# Minibinder design against an Mrr domain protein

A phenylalanine on one of the target's helices sits at the centre of this site, with hydrophobic neighbours close by and charged side chains around the rim. The target is a restriction endonuclease type IV Mrr domain-containing protein from a Deltaproteobacteria bacterium, and the binder is a helical miniprotein of 74 residues.

Target sequence: MAHDPAPSADIIENVVSFFGYAGYEVRDNERRGFIKPDVYAVKEGTGVKQKPHEIYCIVKRDIGQVLNGCRDLFCLKAAHGRDADYALILPNVSEYDLIEWLTGPEIWYYEIKKEAFLLWISDLHRKGVTSLLGCPVDESINNYFTNPAASGFDAYISQKLNRRFMEEEGF

Starting binder: SKKKKAIKKLKKLKKKMSKKDQKVVKKVIKKLEDNEIDREIVLEALENLKGAEDDKISFRLASLIYKLWRGEID

Predicted starting complex, target first:
């Protein structure tokens, strides 16, 4: 099988610009001996009891790499804990193609949702990020995605699967 | 118990892997059964699974190992 190429600088630059727009600082991840994130972003807390919001990102080239990317997110989550978010970023993929894959016979939507991973699409043409799946620990980032409602896709997918499941069981 | 059922599931998934990858999972299973699992063992196992050829099995193993270590089964 052909080796999957590393993310291009343009994809990384788009993601970094998105984080800057959303009020995050992109930093070097100082931890060693694990998979290094493609992007590590931090937004400091602003109130009492507000911890910094940390996001560890893995960028993969296409839908065929989703499970491989999630395996990398498990490594990051084991290293850095439950209080951060873990995002898989796919550049230039159709939202609807990804939804069809997530809602296929194995219904990877459920398996990935259980892990609380974030699934994002980076659009190099429009220079934005679309959120397809997941609820960040700090939801204020939702205001900065290109699509108007990140939770809208999650609700749409859930309703699609529930409707299909009811139809398949008959009456 | 739920831990014993989950370890049984690990053993089944392990058998679907290459012999190299089975060694990694076998070490994790022993540490789980002996209650000696720790973060470093989990990280080593997950790192070695990134090279596994079957992405579906690799994902399910990673999820199960993580949850068994954290006590988050079910």
């Amino acid at each position: 099988m052909a080796h999957d190429p590393a993310p291009s600088a343009d994809i990384i630059e788009n993601v970094v610009s998105f984080f800057g727009y959303a009020g995050y600082e992109v930093r070097d991840n100082e931890r060693r001996g694990f998979i290094k994130p493609d992007v590590y972003a931090v937004k400091e807390g602003t109130g009492v009891k507000q911890k910094p919001h940390e996001i560890y990102c893995i960028v993969k080239r296409d839908i065929g790499q989703v499970l491989n990317g999630c395996r990398d997110l498990f490594c990051l989550k084991a290293a850095h804990g439950r209080d951060a978010d873990y995002a898989l970023i796919l550049p230039n993929v159709s939202e609807y193609d990804l939804i069809e894959w997530l809602t296929g016979p194995e219904i990877w939507y459920y398996e990935i949702k259980k892990e609380a991973f974030l699934l994002w699409i980076s659009d190099l043409h429009r220079k934005g990020v679309t959120s397809l799946l997941g609820c960040p620990v700090d939801e204020s980032i939702n205001n900065y995605f290109t699509n108007p409602a990140a939770s809208g896709f999650d609700a749409y997918i859930s309703q699609k699967l529930n409707r299909r499941f009811m139809e398949e069981e008959g009456f | 118990s739920k831990k014993k059922k989950a370890i049984k599931k690990l053993k089944k998934l392990k058998k679907k892997m290459s012999k190299k990858d089975q060694k990694v999972v076998k070490k994790v299973i022993k540490k789980l059964e002996d209650n000696e699992i720790d973060r470093e063992i989990v990280l080593e196992a997950l790192e070695n699974l990134k090279g596994a050829e079957d992405d579906k099995i690799s994902f399910r193993l990673a999820s199960l190992i993580y949850k068994l270590w954290r006590g988050e089964i079910d």

All structures and outcomes here come from computational prediction, and real binding may differ.

That phenylalanine is target F74. In the starting design, binder L46 on helix 3 and F59, A62, S63 and Y66 on helix 4 gather around it. The interface runs from target L67 and W108 at one end to target A78, A79 and R82 at the other. Every edit is to the binder, and each variant is compared with the template, the best design so far.

## 1. L43F/D55G/E72K

Together, L43F/D55G/E72K are predicted to impair binding severely. In the template, binder L43 rests on target F34, A78 and A79, binder D55 lies against target L67, and binder loop residue E72 forms a salt bridge with target R82. The variant has no reliable placement. Crowding by phenylalanine, a helix loosened by glycine or charge repulsion could each be responsible.

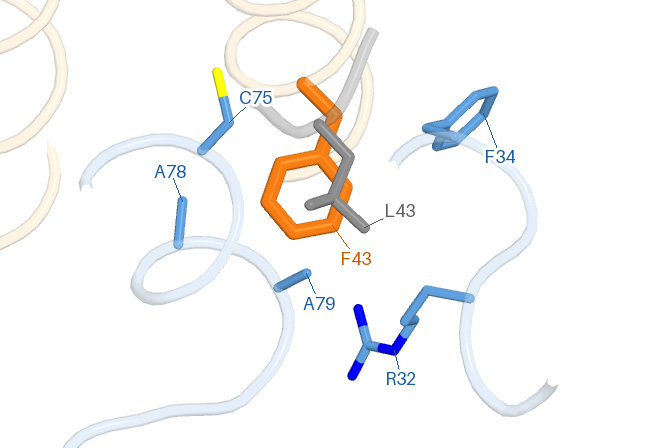
L43F near target F34, A78 and A79, with the old side chain gray, the new one orange and target residues blue. In every panel, a dashed line is a polar contact in that particular model; the text follows the consensus of the predictions, so the two can differ.

## 2. L49I/A52I/Y66K

With L49I/A52I/Y66K, the modelled interaction gets much weaker. The backbone of binder L49 originally hydrogen-bonds to target R71, which loop residue A52 only grazes, while binder Y66 covers target F74, K77 and A78. No dependable pose remains. Replacing a ring with a positive charge beside target K77 looks unfavorable, but the isoleucines may share the blame.

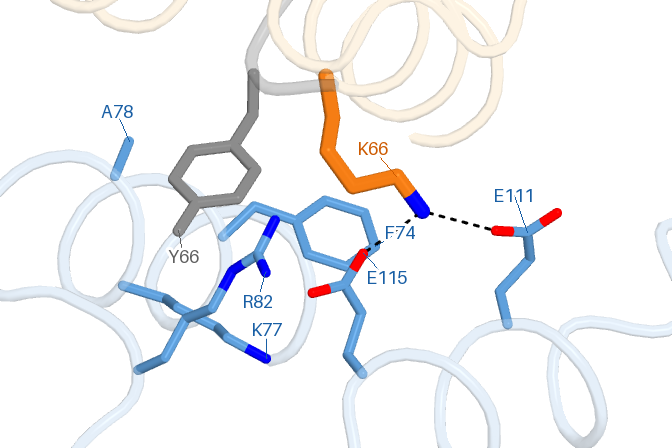
Y66K with target F74, K77, A78 and R82.

## 3. K56E

K56E is far inferior by the score. On binder helix 4, K56 lies along target W108 and pairs with target E106. Glutamate touches target L67 and W108 but loses the salt bridge, and binder D55 and A62 slip off target L67 and F74. Binder R60 takes over the pairing with E106, evidently without making up the loss. This acidic spot appears to favor a positive partner at position 56.

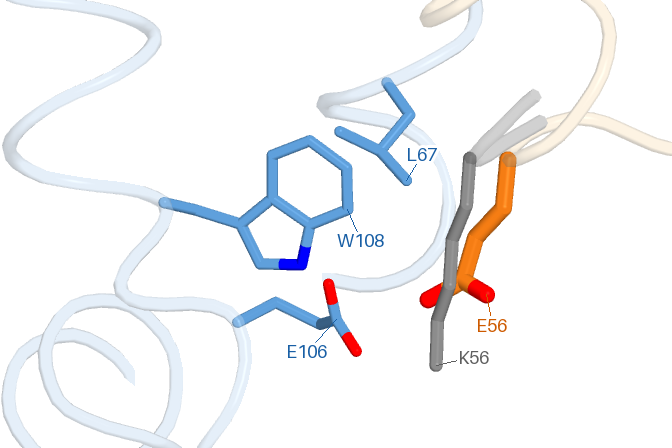
K56E beside target L67, E106 and W108.

## 4. K50I

K50I is predicted to impair binding. The lysine, on binder helix 3, leans on target loop residue I35. Isoleucine keeps that contact, adds target C75 and makes a backbone hydrogen bond to target R71, while binder R60 gains a salt bridge to target E106. These gains leave the decline unexplained.

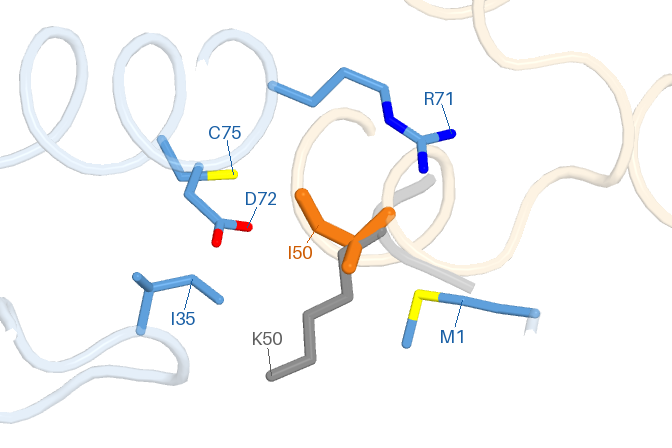
K50I among target I35, R71, D72 and C75.

## 5. W69Y

The modelled interaction gets much weaker with W69Y. Binder W69, late in helix 4, rests on target A78, whereas tyrosine makes no lasting contact with the target. Alanine offers only a small, low surface, and the larger indole ring is probably needed to reach and cover it.

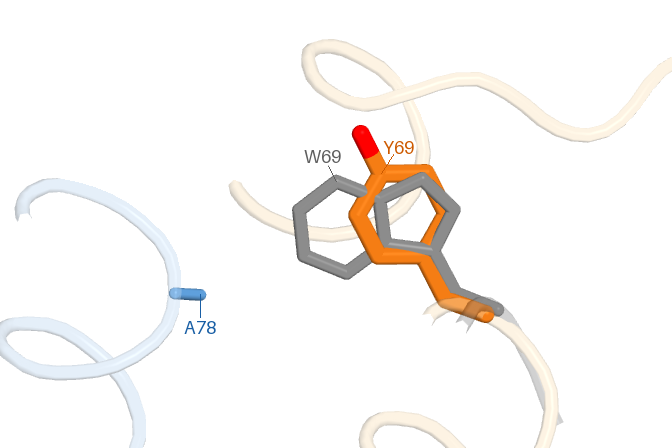
W69Y next to target A78.

## 6. R39V/D55Y/A62W

R39V/D55Y/A62W leaves the design far inferior by the score. Binder R39 normally hydrogen-bonds to the backbone of target A78 and A79, with binder D55 against target L67 and binder A62 against target F74. The variant cannot be placed with confidence. Valine has no side-chain donor for those bonds, and either new ring could crowd the interface, so no single cause stands out.

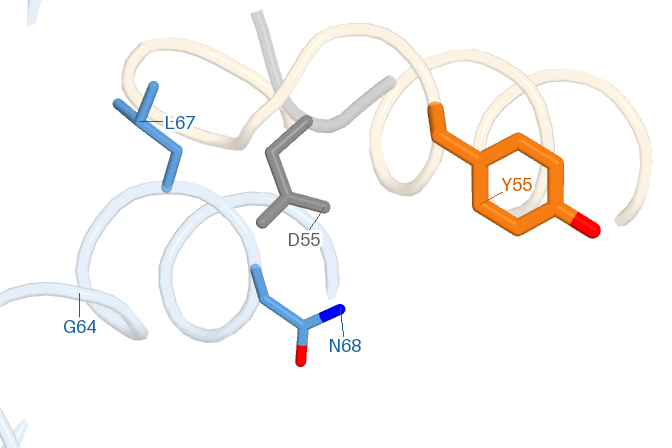
D55Y near target G64, L67 and N68, with the variant laid onto the earlier design's pose.

## 7. R39E/L49A/D55R

A large loss of binding is predicted for R39E/L49A/D55R. The original binder residues meet target A78 and A79, R71 and L67 respectively, and the new arrangement is too uncertain to read. Charged glutamate cannot donate hydrogen bonds to backbone carbonyls as arginine can. That is one plausible cause, alongside lost leucine bulk and the reversed charge at binder position 55.

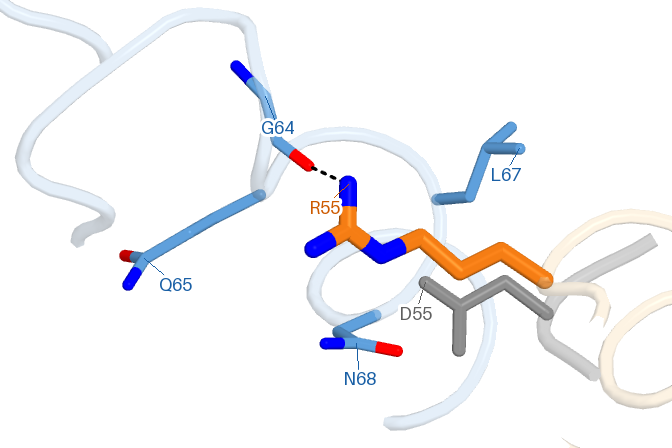
D55R with target G64, Q65, L67 and N68.

## 8. R70E

R70E is inferior by the score. Binder R70, at the end of helix 4, lies against target R82 despite their like charges. Glutamate keeps the contact and turns it into a salt bridge, so local pairing does not account for the result. An exposed ion pair may be worth little here, especially as binder E72 already partners R82 in the template.

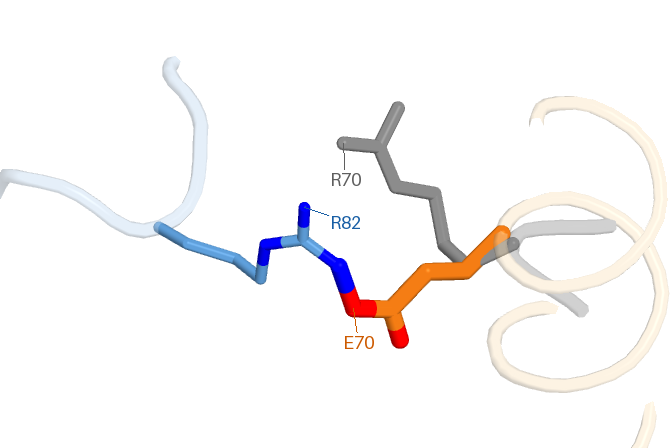
R70E beside target R82.

## 9. K50W

K50W makes the modelled interaction much weaker. Where binder K50 lies against target I35, tryptophan leaves the complex without a trustworthy pose. A broad, rigid ring may not fit the space used by a slender, flexible lysine.

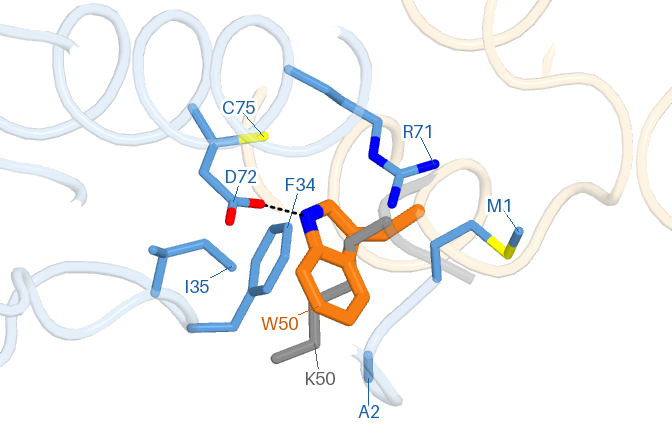
K50W near target F34, I35, R71, D72 and C75.

## 10. K50E

K50E is predicted to impair binding greatly. The binder's contact with target I35 can no longer be assessed, because its placement becomes uncertain. Target D72 is nearby, so repulsion between the two acids is a reasonable inference, although charge alone would not explain why isoleucine and tryptophan fare so differently.

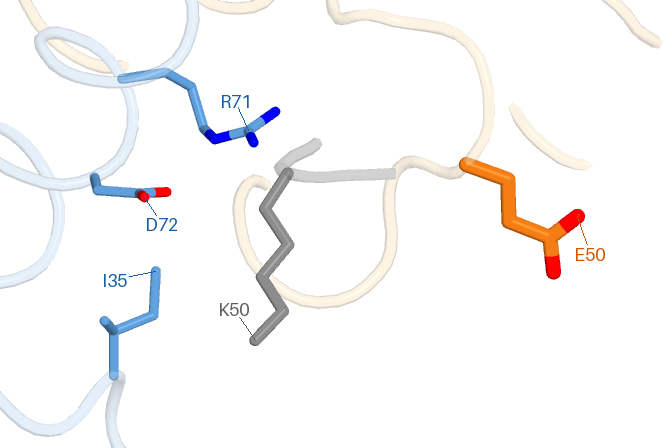
K50E near target I35, R71 and D72, with the variant laid onto the earlier design's pose.

## 11. K2L/R39Q/R70K

K2L/R39Q/R70K is predicted to improve binding, and it becomes the template. Binder position 2, in helix 1, stays clear of the target. Binder Q39 gives up arginine's packing on target A79 but preserves the hydrogen bonds to the A78 and A79 backbone, which its amide can donate without carrying a charge. Binder K70 draws away from target R82, perhaps easing repulsion.

Elsewhere, binder F59 gains target I112, while binder Y66 leaves target F74. The benefit cannot be assigned to any one edit.

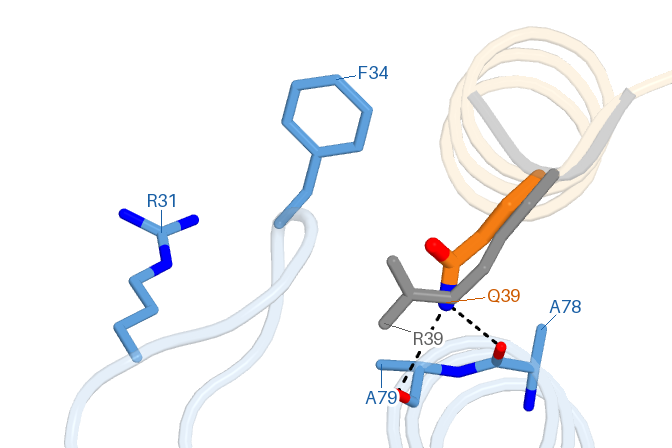
R39Q with target R31, F34, A78 and A79.

## 12. L49R/K50W/F59V

Against the new template, L49R/K50W/F59V is far inferior by the score. Binder L49 and K50 both make backbone hydrogen bonds to target R71 in the template, and K50 also pairs with target D72 and touches C75. Binder F59 fills a patch that includes target C70, F74, W108 and I112. The variant finds no convincing pose. Valine would probably underfill that patch, but K50W was already damaging alone, so the cost of the other edits is unknown.

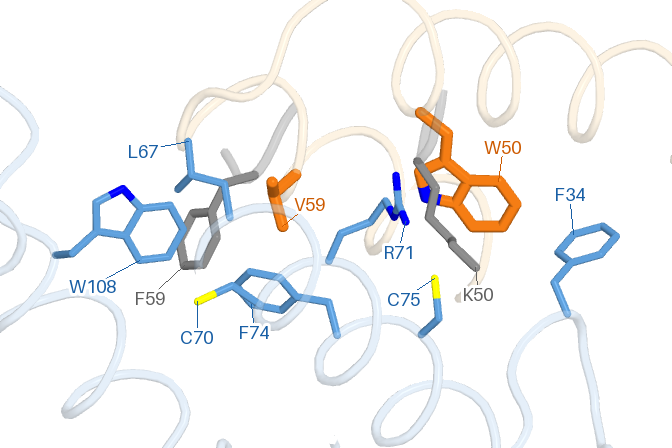
F59V and K50W with target L67, C70, R71, F74, C75 and W108.

## 13. K50I

On this template, K50I leaves predicted binding essentially unchanged, and the lysine stays. Isoleucine gives up the salt bridge to target D72, keeps the C75 contact and the backbone bond to R71, and adds packing against target I35 and R71. Nonpolar contact may offset the lost ion pair. The same edit was a setback in variant 4, so its effect seems to depend on the surrounding design.

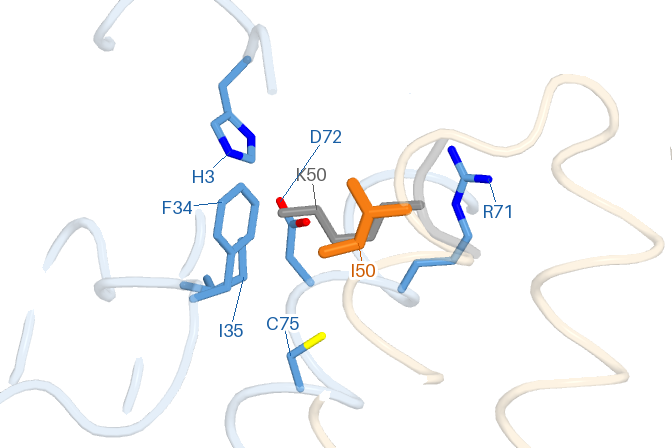
K50I with target I35, R71, D72 and C75.

## 14. V24I

The modelled interaction gets stronger with V24I, which joins the template. Neither valine nor isoleucine at this position in binder helix 2 makes a steady contact with the target, yet the interface shifts. Binder E44 reaches target F34, and binder Y66 now lies against target R82 and hydrogen-bonds to it. Binder K50 loses its backbone bond to target R71, and binder K67 its salt bridge to target E115. The extra carbon may adjust packing within the binder and so reposition the contacting helices.

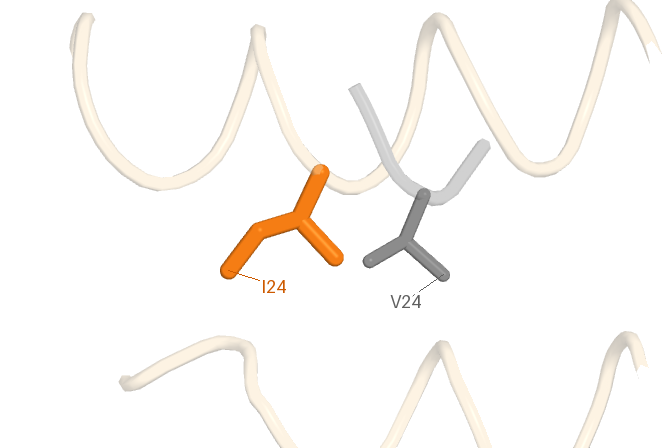
V24I, with the old binder laid onto the new pose and no target residue close enough to be drawn.

## 15. S63E

S63E is inferior by the score. Binder S63, in helix 4, touches target F74 and hydrogen-bonds to target E115. Glutamate keeps the F74 contact and pairs with target K114, but brings negative charge close to target E111 and E115. Binder R60 and K67 form salt bridges to those acids, while binder F59 loses target I112 and E115, and binder Y66 stops packing against target R82. Repulsion and poorer aromatic packing probably outweigh the new ion pairs.

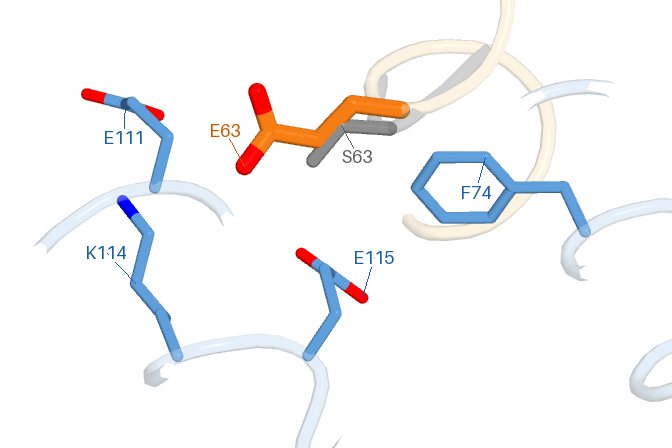
S63E among target F74, E111, K114 and E115.

## 16. E47A/G51K/R60L

E47A/G51K/R60L is predicted to impair binding sharply. On binder helix 3, A47 settles on target F34, which glutamate only brushed, and position 51 remains out of contact. On helix 4, L60 scarcely reaches target W108, where arginine had rested. Binder K50 and Y66 regain target I35 and F74, but binder F59 loses target I112 and E115, and binder A52 its backbone bond to target R71. Binder K67 also approaches the like charge of target K114. Reduced coverage around W108 may matter, though the edits are not separated.

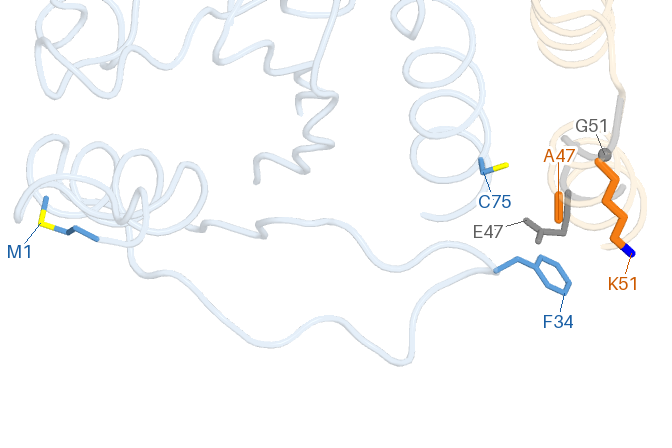
E47A and G51K with target M1, F34 and C75.

## What the predictions favor

The best design overall is variant 14, carrying K2L/V24I/R39Q/R70K. It is far superior to the start by the score, and its interface is predicted with confidence.

Final binder: SLKKKAIKKLKKLKKKMSKKDQKIVKKVIKKLEDNEIDQEIVLEALENLKGAEDDKISFRLASLIYKLWKGEID

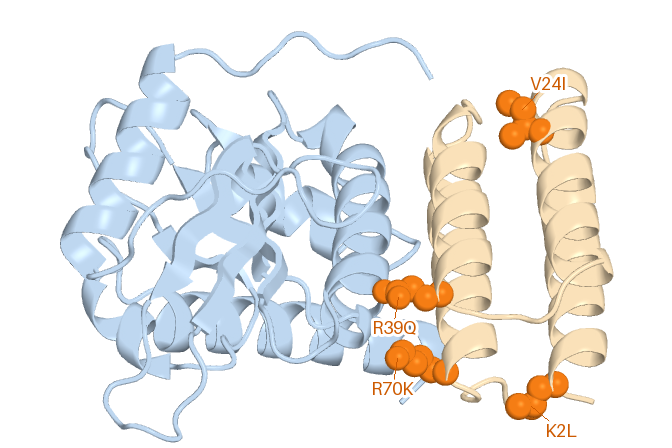
The final complex, with the target pale blue, the binder pale orange and side chains that differ from the start as orange spheres.

The predictions favor a nonpolar centre, with binder L46, F59 and A62 around target F74, and binder L43 against target F34, A78 and A79. Binder F59 also spans target W108 and I112, with R60 alongside, while binder Y66 covers target K77, A78 and R82. These residues are retained features rather than individually tested requirements. More direct evidence supports tryptophan at binder position 69 over target A78, and isoleucine at position 24, away from the interface.

Around the rim, the models favor lysine at binder position 56 for target E106, and a small, neutral hydrogen-bonding residue at 63 for target E115. Lysine suits binder position 50 near target D72, with isoleucine tolerated in one background. Binder position 39 appears to want a donor for the target A78 and A79 backbone, which glutamine supplies.

The predictions argue against glutamate at binder positions 50, 56, 63 and 70, tryptophan at 50 and tyrosine at 69. On this target, an added salt bridge is not enough to expect stronger binding, particularly when it comes at the expense of aromatic packing.